A tryptophan, carried on a short strand, was the bulkiest residue in the site this nanobody addressed on the bacterial coenzyme PQQ synthesis protein D (PqqD). All structures and binding effects described here were computed, not measured.

Target sequence: MALFRSPPKKPTQPDRARARREFLALRPARNPRIEWSEIEGKAILQIPRANSWKVKIINVFFPVPEDKKVVLDAIGSHVWTRCDGANRIEDLSRELQREYKLGAREAELSLQQFFKDLGRRGYIGFAVEKKSVGT

Starting nanobody: QVQLQESGGGLVQPGGSLRLSCAASGSTGGIAQMGWYRQAPGKQREQVATISSGGTINYADSVKGRFTISRDNAKNTVYLQMNSLKPEDTAVYYCNALQRLAPGLFELSWGQGTQVTVSS

Computed backbone of the complex, before any changes:
């Protein structure tokens, strides 16, 4: 059921702190349908084309490559290779600060933009850890 | 829910070999990636090797050329062949799996671990 919607509320400082902690705890995972390789420190992604009836008709008249290639820059490649579903974004932020001499805020903002872009494109998902049942 | 069971750990001399196995059971549909990780005493757990359902393999630099990950898709089992073992490879080795729950969402499951000790 759709509920009555209130106007959007501007986030408060505690809401921003909670959102930041939640973001840093995310475990990004590469989309397993994307094949990739690493050449000279850069990740090269092979992005499958959508396989729809419209794409099939276009291919009959205009043969095109089925896949496209996306080449990530050095920092994006570092992050991509570390998106194994087990590393937290907080871990990646520390790696960027150490390996590329970024400030903490700069690393977090870069990761926010990177994952926003790749998430929108379907290149990255996120893993939740299976709950441990303690006795 | 996915359950993971590792086997093949043990005590071996430097230069020796071991083969680890990790069998996935339970609701195993949609397993997107399996991998081997290790944790030495006082250190954080680190990736050793991963293999995706699409066949992409990623190794840690410290094990390239010595370790080989492989998979039997029919059995939902991954293997880690460890050759030229060194004392610094001593650790508890964990298997993990990513299982697709929904588009862009995975569940990460860990095994219980198997001890590998490389010592004279």
């Amino acid at each position: 059921m759709a509920l009555f919607r209130s106007p959007p509320k501007k986030p408060t400082q505690p809401d921003r702190a909670r959102a930041r902690r939640e973001f840093l705890a995310l475990r990004p995972a590469r989309n397993p349908r994307i094949e990739w390789s690493e050449i000279e420190g850069k990740a090269i992604l092979q992005i499958p084309r959508a396989n729809s009836w419209k794409v099939k008709i276009i291919n009959v008249f205009f043969p095109v490559p089925e896949d496209k290639k996306v080449v990530l820059d050095a920092i994006g490649s570092h992050v991509w290779t570390r998106c194994d579903g087990a590393n937290r974004i907080e871990d990646l932020s520390r790696e960027l600060q150490r390996e590329y001499k970024l400030g903490a805020r700069e690393a977090e903002l870069s990761l926010q933009q990177f994952f926003k872009d790749l998430g929108r494109r379907g290149y990255i998902g996120f893993a939740v850890e299976k709950k441990s049942v303690g006795t | 829910q996915v359950q993971l069971q590792e086997s093949g750990g043990g005590l071996v001399q430097p230069g020796g070999s071991l083969r680890l196995s990790c069998a996935a059971s339970g609701s195993t549909g949609g397993i997107a990636q399996m991998g081997w990780y290790r944790q030495a005493p006082g250190k954080q757990r680190e990736q050793v090797a991963t293999i995706s359902s699409g066949g992409t393999i990623n190794y840690a630099d410290s094990v390239k050329g010595r370790f080989t990950i492989s998979r039997d898709n029919a059995k939902n089992t991954v293997y880690l062949q460890m050759n030229s073992l060194k004392p610094e490879d001593t650790a508890v080795y964990y298997c993990n799996a990513l299982q697709r729950l929904a588009p862009g969402l995975f569940e990460l499951s860990w095994g219980q671990g198997t001890q590998v000790t490389v010592s004279s």

Residues are numbered sequentially along each chain, without an antibody numbering scheme. The target's tryptophan was Trp36, which met the binder's CDR2, while CDR3 ran along the target from Gly125 to Lys130. Each candidate was made from, and compared with, the baseline: the best design up to that point.

## Candidate 1: E107T, L108P

In CDR3, Glu107 rested against target Lys130. Leu108 packed on target Ala86 and Glu129 and formed backbone hydrogen bonds with Val128 and Lys130. The pair of mutations underperformed badly in silico, yielding no reliable pose. Proline lacks a backbone NH and may have disrupted that pairing, though E107T could also have contributed.

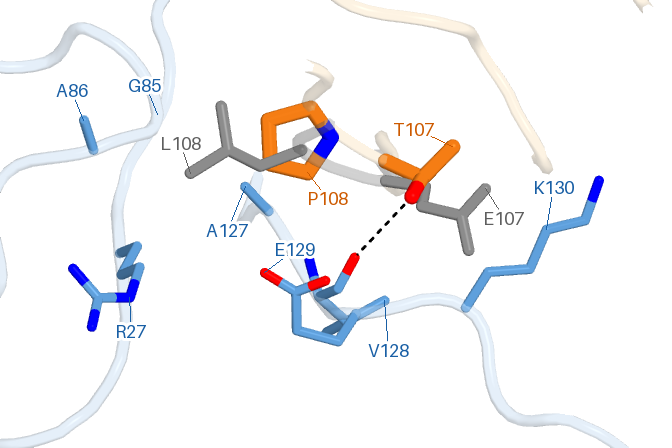
L108P and E107T near target Ala86, Val128 and Lys130, with old side chains gray, new ones orange and target residues blue. These views use one predicted model apiece and draw its polar contacts as dashes; the discussion ignores those that don't recur across predictions.

## Candidate 2: T56N

Thr56 in CDR2 lay against target Trp36. The mutation was predicted to strengthen binding and entered the baseline. Asn56 kept that contact, reached target Glu35 and hydrogen-bonded to the Trp36 backbone. Its amide probably suited the exposed edge of that strand.

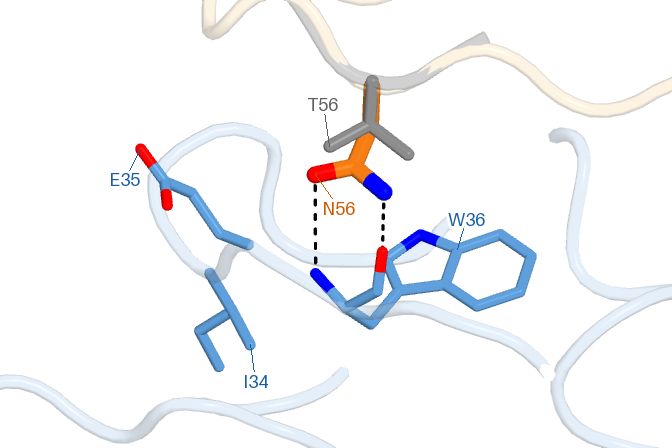
T56N beside target Ile34, Glu35 and Trp36.

## Candidate 3: L101Y, F106Y, L108E

Within CDR3, Leu101 grazed target Val128, and Leu108 covered Ala86 and Glu129. Phe106 nestled among target Ala29, Pro32, Gly125 and Ala127, its backbone bonded to Phe126 and Val128. The predicted effect was strongly negative, and the binder could not be placed with confidence. A hydroxyl in a nonpolar pocket and an acid beside target Glu129 were both plausible liabilities.

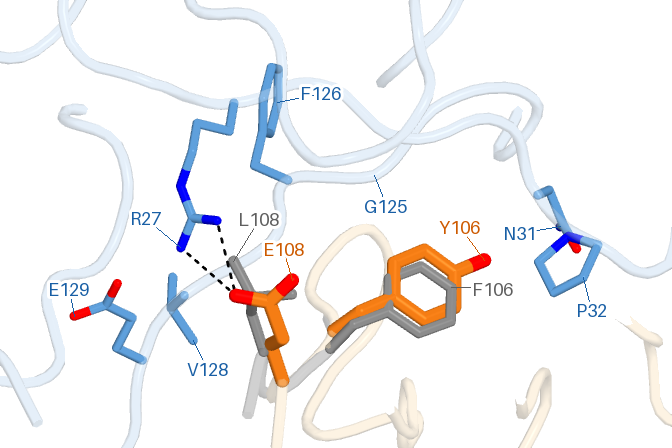
F106Y and L108E near target Pro32, Gly125 and Glu129.

## Candidate 4: G104V, F106N

Gly104 in CDR3 made a backbone hydrogen bond to target Phe126, while Phe106 filled the nearby pocket. This candidate greatly underperformed in silico. The backbone bonds survived and Asn106 added another to Phe126, but it lost target Ala29, Pro32 and Gly125. Polar bonding apparently could not replace the ring's packing, although valine's share was unresolved.

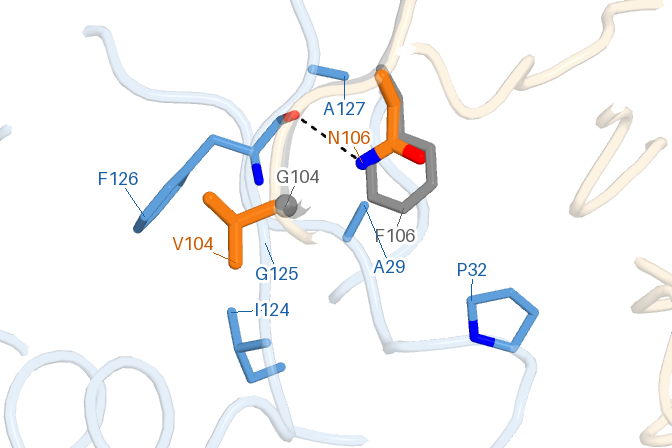
F106N and G104V with target Ala29, Pro32 and Phe126.

## Candidate 5: N56Y

The binder's Asn56 touched target Glu35 and Trp36 and bonded to the latter's backbone. Tyrosine was predicted to weaken binding sharply. It made the same contacts, so these did not explain the loss.

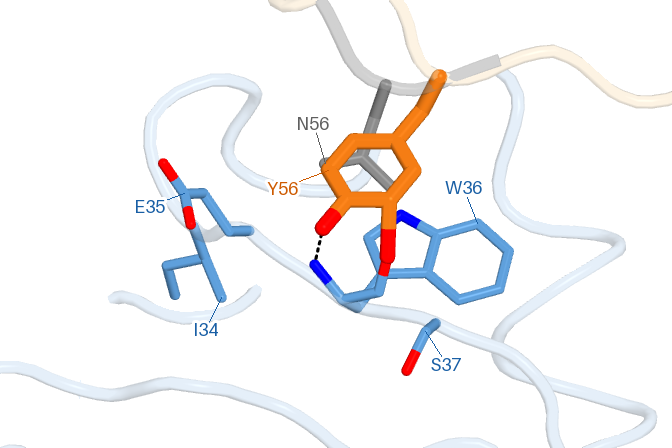
N56Y next to target Glu35 and Trp36.

## Candidate 6: E107L, L108I

Glu107 leaned on target Lys130, whose backbone also paired with Leu108. Here the predicted effect was negative. Leu107 spread across target Val128 to Lys130 and Ile108 kept leucine's packing, but its bond to Lys130 vanished. So did hydrogen bonds from binder Val2 to Lys130 and binder Trp110 to Glu129, losses that probably outweighed the added packing.

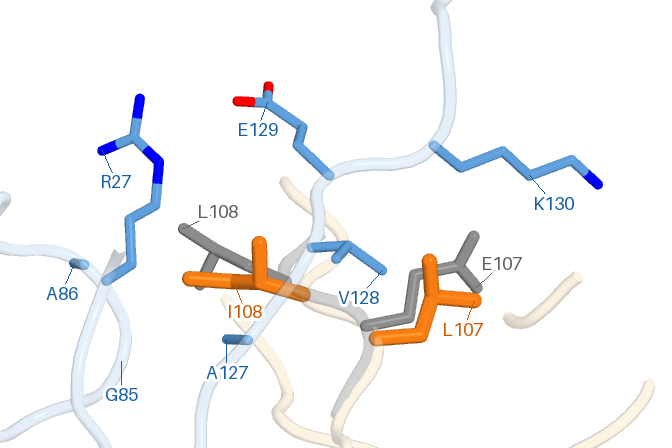
L108I and E107L along target Val128, Glu129 and Lys130.

## Candidate 7: S52G, G54V, F106W

In CDR2, Ser52 and Gly54 brushed target Pro32, with Gly54 also skimming Glu35. Phe106 occupied its pocket. Together the mutations were predicted to weaken binding greatly. Trp106 no longer touched target Gly125, Gly52 had no lasting contact, and binder Asn56 let go of Trp36. Either the larger ring or a reshaped CDR2 could have been responsible.

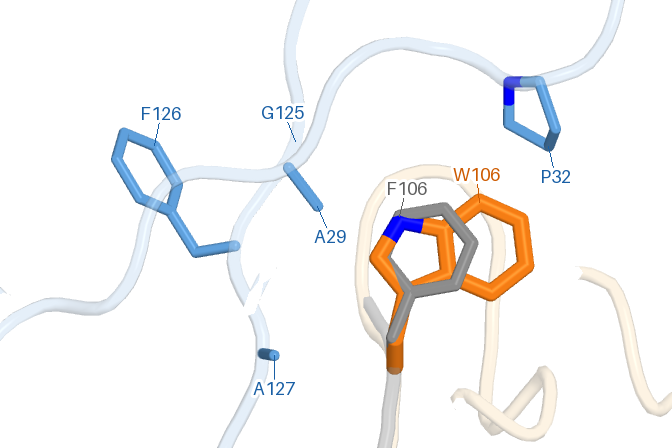
F106W among target Ala29, Pro32 and Ala127.

## Candidate 8: N56L, L108N

Asn56 held the backbone of target Trp36, and Leu108 lay over Ala86 and Glu129. In silico, the candidate underperformed by a wide margin. Leu56 retained only target Glu35. Asn108 bonded to target Gly85 and Glu129 but left Ala86, and the binder shifted, breaking its Gln33 bond to target Asp84. The new polar contacts seemed poor compensation.

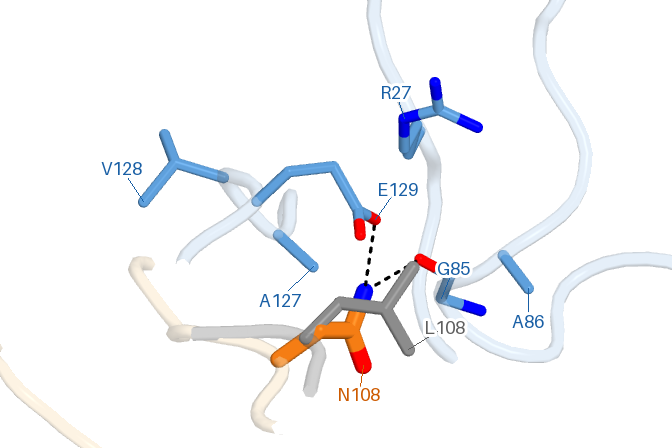
L108N near target Gly85, Ala86 and Glu129.

## Candidate 9: L108F

Leu108, which packed on target Ala86 and Glu129, was changed alone. The predicted effect was large and negative. No dependable pose emerged, suggesting that a rigid aromatic ring did not fit where leucine had.

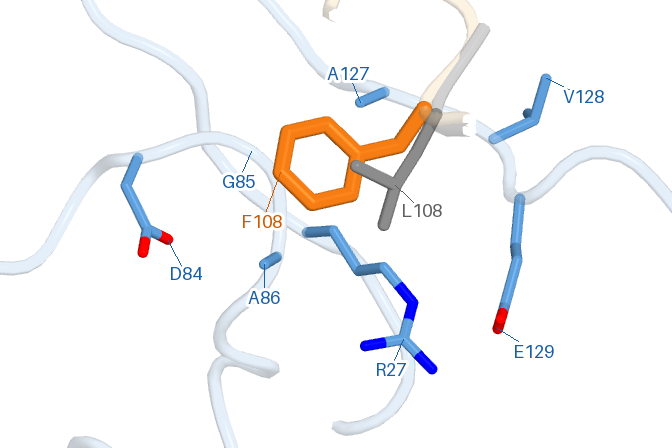
L108F beside target Ala86 and Glu129.

## Candidate 10: L108T

Threonine replaced the same leucine over target Ala86 and Glu129. Binding was predicted to weaken markedly. Thr108 preserved the backbone pairing but packed on neither residue. Binder Gln33 also lost its bond to target Asp84, and binder Leu98 left Gly85, so leucine probably helped seat the binder against that loop.

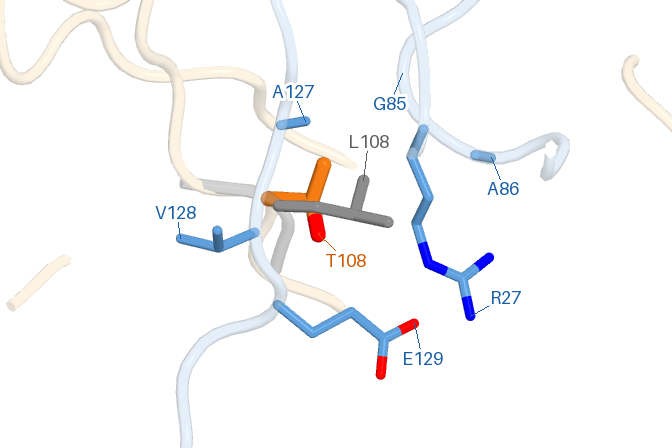
L108T near target Gly85, Ala86 and Glu129.

## Candidate 11: A102S, G104L

Ala102 in CDR3 had no persistent target contact, and Gly104 offered only its backbone bond to target Phe126. This pair outperformed the baseline in silico, and both mutations were kept. Leu104 preserved the bond and packed on target Asn31, Gly122 and Gly125, while binder Arg100 gained contact with Pro32. Ser102 stayed clear of the target. Covering the glycine-rich surface was the likelier benefit, though neither mutation was tested alone.

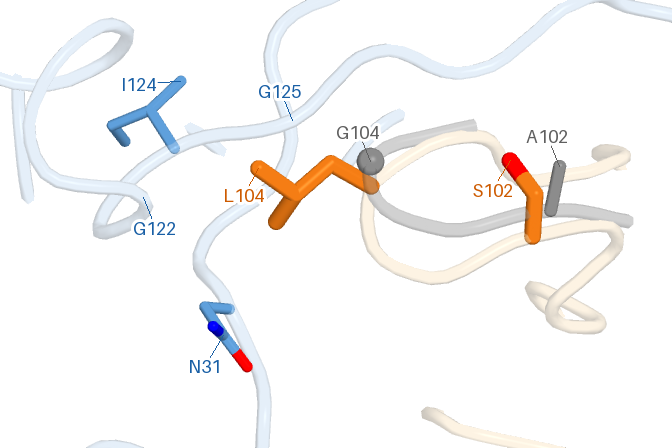
G104L and A102S with target Asn31, Gly122 and Gly125.

## Candidate 12: N58E, F106I, S109D

Asn58 in CDR2 packed on target Trp36 and bonded to the Thr81 backbone. Phe106 sat in its pocket, and Ser109 made no regular contact. The predicted effect was severely negative, with no trustworthy pose. Losing the asparagine's bond or the aromatic ring may have mattered, as may the added negative charge.

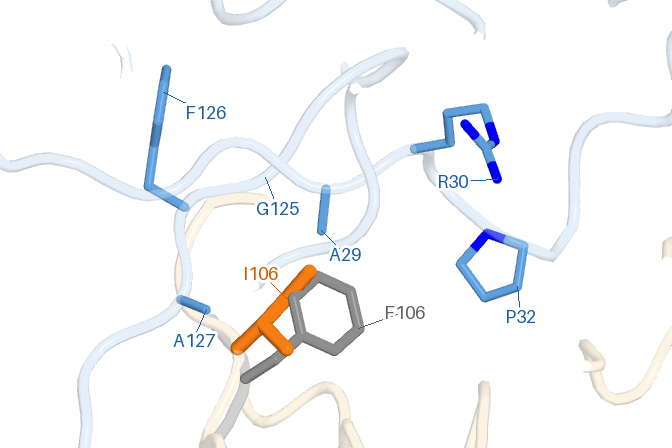
F106I amid target Ala29, Pro32 and Gly125.

## Candidate 13: L98Y, L104P, F106Y

In CDR3, Leu98 rested on target Gly85, while Leu104 and Phe106 both bonded to the Phe126 backbone and packed on Gly125. The trio underperformed heavily in silico and found no convincing pose. Proline could have disturbed the backbone pairing, and either tyrosine could have crowded its surroundings.

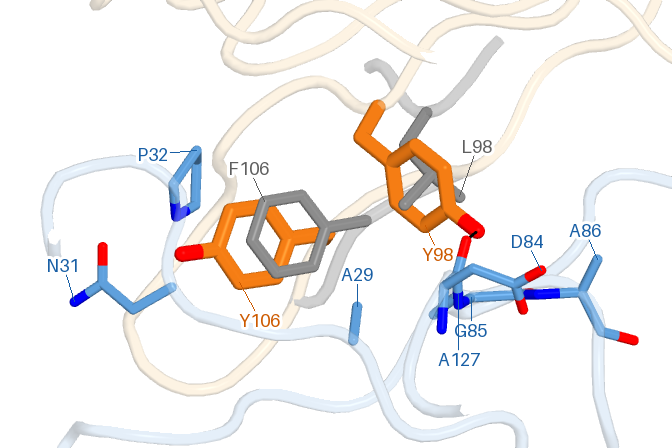
F106Y and L98Y near target Pro32, Gly85 and Ala127.

## Candidate 14: L105I, L108F, S109K

Leu105 lightly touched target Phe126 and Val128, Leu108 covered Ala86 and Glu129, and Ser109 stood free. These mutations were predicted to weaken binding drastically, again leaving the pose uncertain. L108F had done the same alone, so little could be learned about its companions.

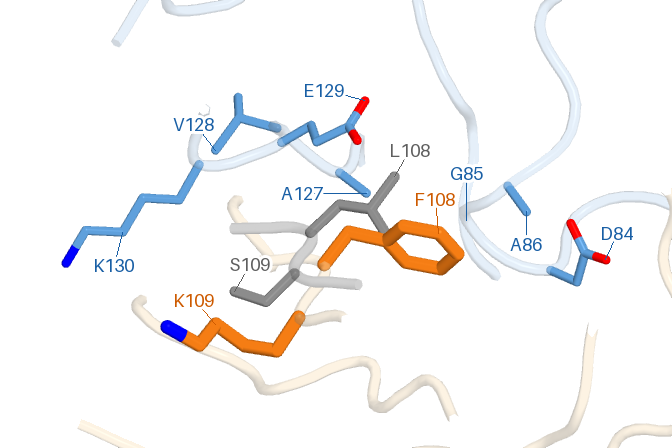
L108F and S109K near target Ala86, Glu129 and Lys130.

## Candidate 15: L105M, L108V, S109F

The same stretch changed, with Leu108 its main contact and Leu105 only skimming the target. The candidate substantially underperformed in silico. Met105 packed on target Phe126 and Phe109 found no partner. Val108 touched only target Gly85, losing the backbone pairing, and the binder moved, bringing its Asp61 near target Glu38. A short, branched side chain may have anchored the loop poorly.

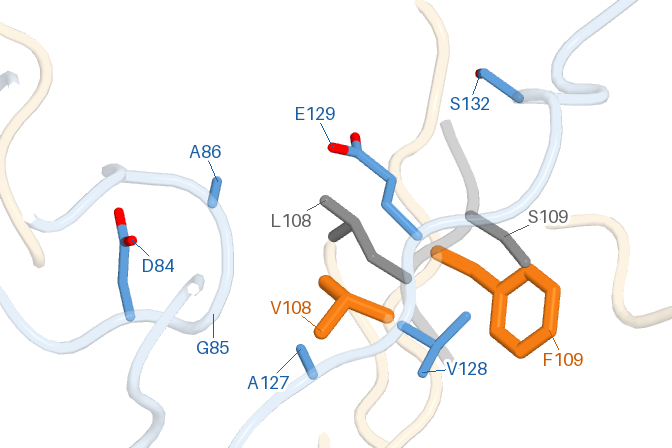
L108V and S109F near target Gly85, Ala86 and Val128.

## Candidate 16: L98I, L104Y

Leu98 contacted target Gly85, and Leu104 lay across Asn31, Gly122 and Gly125. A large negative effect was predicted, and no pose was well supported. Tyrosine may have been too bulky, or isoleucine's branching may have fitted poorly against Gly85.

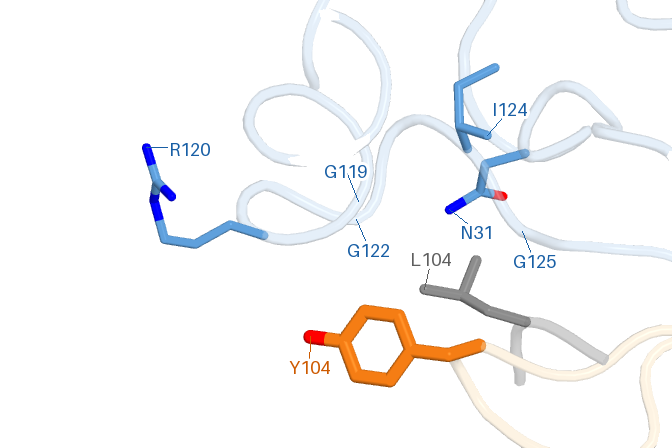
L104Y beside target Asn31, Gly122 and Gly125.

## Candidate 17: L108S

Serine took the place of Leu108 over target Ala86 and Glu129. It was predicted to weaken binding. Ser108 kept the backbone pairing and Glu129 contact but lost Ala86, and binder Gln33 and Tyr37 lost their bonds to target Asp84. Leucine again seemed to support its neighbors. New contacts with target Arg30 and Pro32 may have softened the loss relative to threonine.

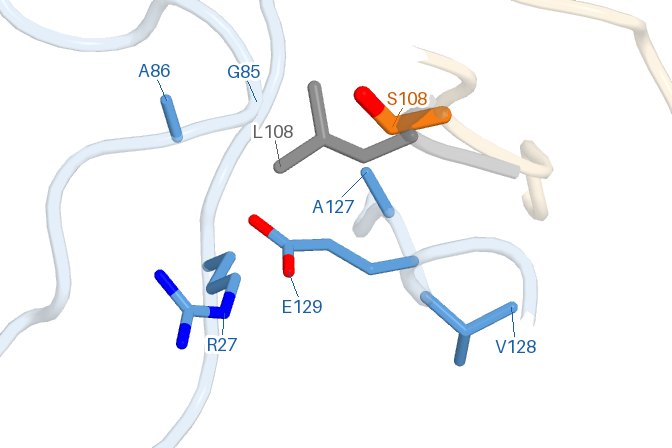
L108S near target Ala86, Val128 and Glu129.

## Candidate 18: T28S, Q99F, R100Y

Thr28 in CDR1 and Gln99 in CDR3 had no sustained target contact. Arg100 packed on target Pro32 but sat near the like-charged target Arg33. The predicted effect was positive, and all three mutations were retained. Tyr100 kept the Pro32 contact, while Ser28 and Phe99 remained off the interface. Relief of charge repulsion was a plausible cause, though it was not isolated.

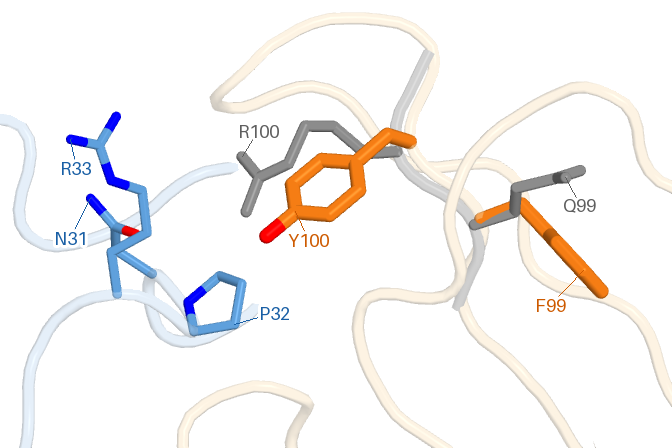
R100Y and Q99F with target Asn31, Pro32 and Arg33.

## The resulting design

Candidate 18 was the best overall, carrying T28S, T56N, Q99F, R100Y, A102S and G104L. It far outperformed the starting nanobody in silico, with a confidently modelled interface.

Final sequence: QVQLQESGGGLVQPGGSLRLSCAASGSSGGIAQMGWYRQAPGKQREQVATISSGGNINYADSVKGRFTISRDNAKNTVYLQMNSLKPEDTAVYYCNALFYLSPLLFELSWGQGTQVTVSS

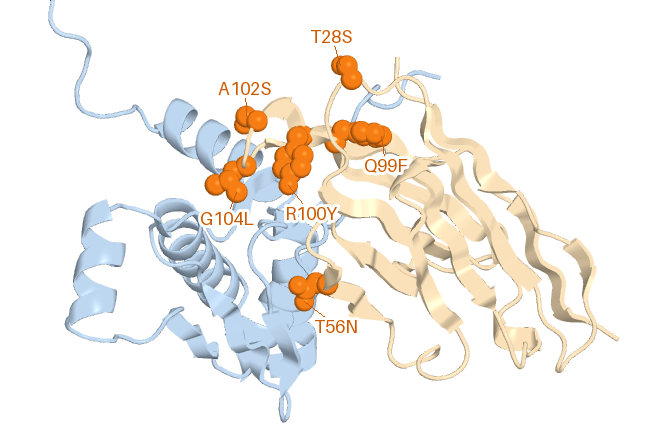
The final complex, with the target pale blue, the binder pale orange and side chains that differ from the start as orange spheres.

## What the predictions favored

The predictions favored a CDR3 whose backbone at positions 104, 106 and 108 paired with target Phe126, Val128 and Lys130. Leucine suited position 108, over target Ala86 and Glu129: aromatic and small polar replacements underperformed even alone. Phenylalanine was preferred at 106, in the pocket around target Ala29 and Pro32, although its alternatives always came with other mutations. Leucine at 104 covered the surface by target Gly122 and Gly125.

Around this core, the models favored asparagine at binder position 56 against target Trp36, and an uncharged residue such as tyrosine at 100 near target Arg33. Binder Asn58, Gln33 and Tyr37, and Trp110 supplied hydrogen bonds to target Thr81, Asp84 and Glu129, respectively, and binder Leu98 packed on target Gly85. The predictions argued against proline in the paired backbone, tyrosine at 56, and trading fitted hydrophobic side chains for extra polar contacts.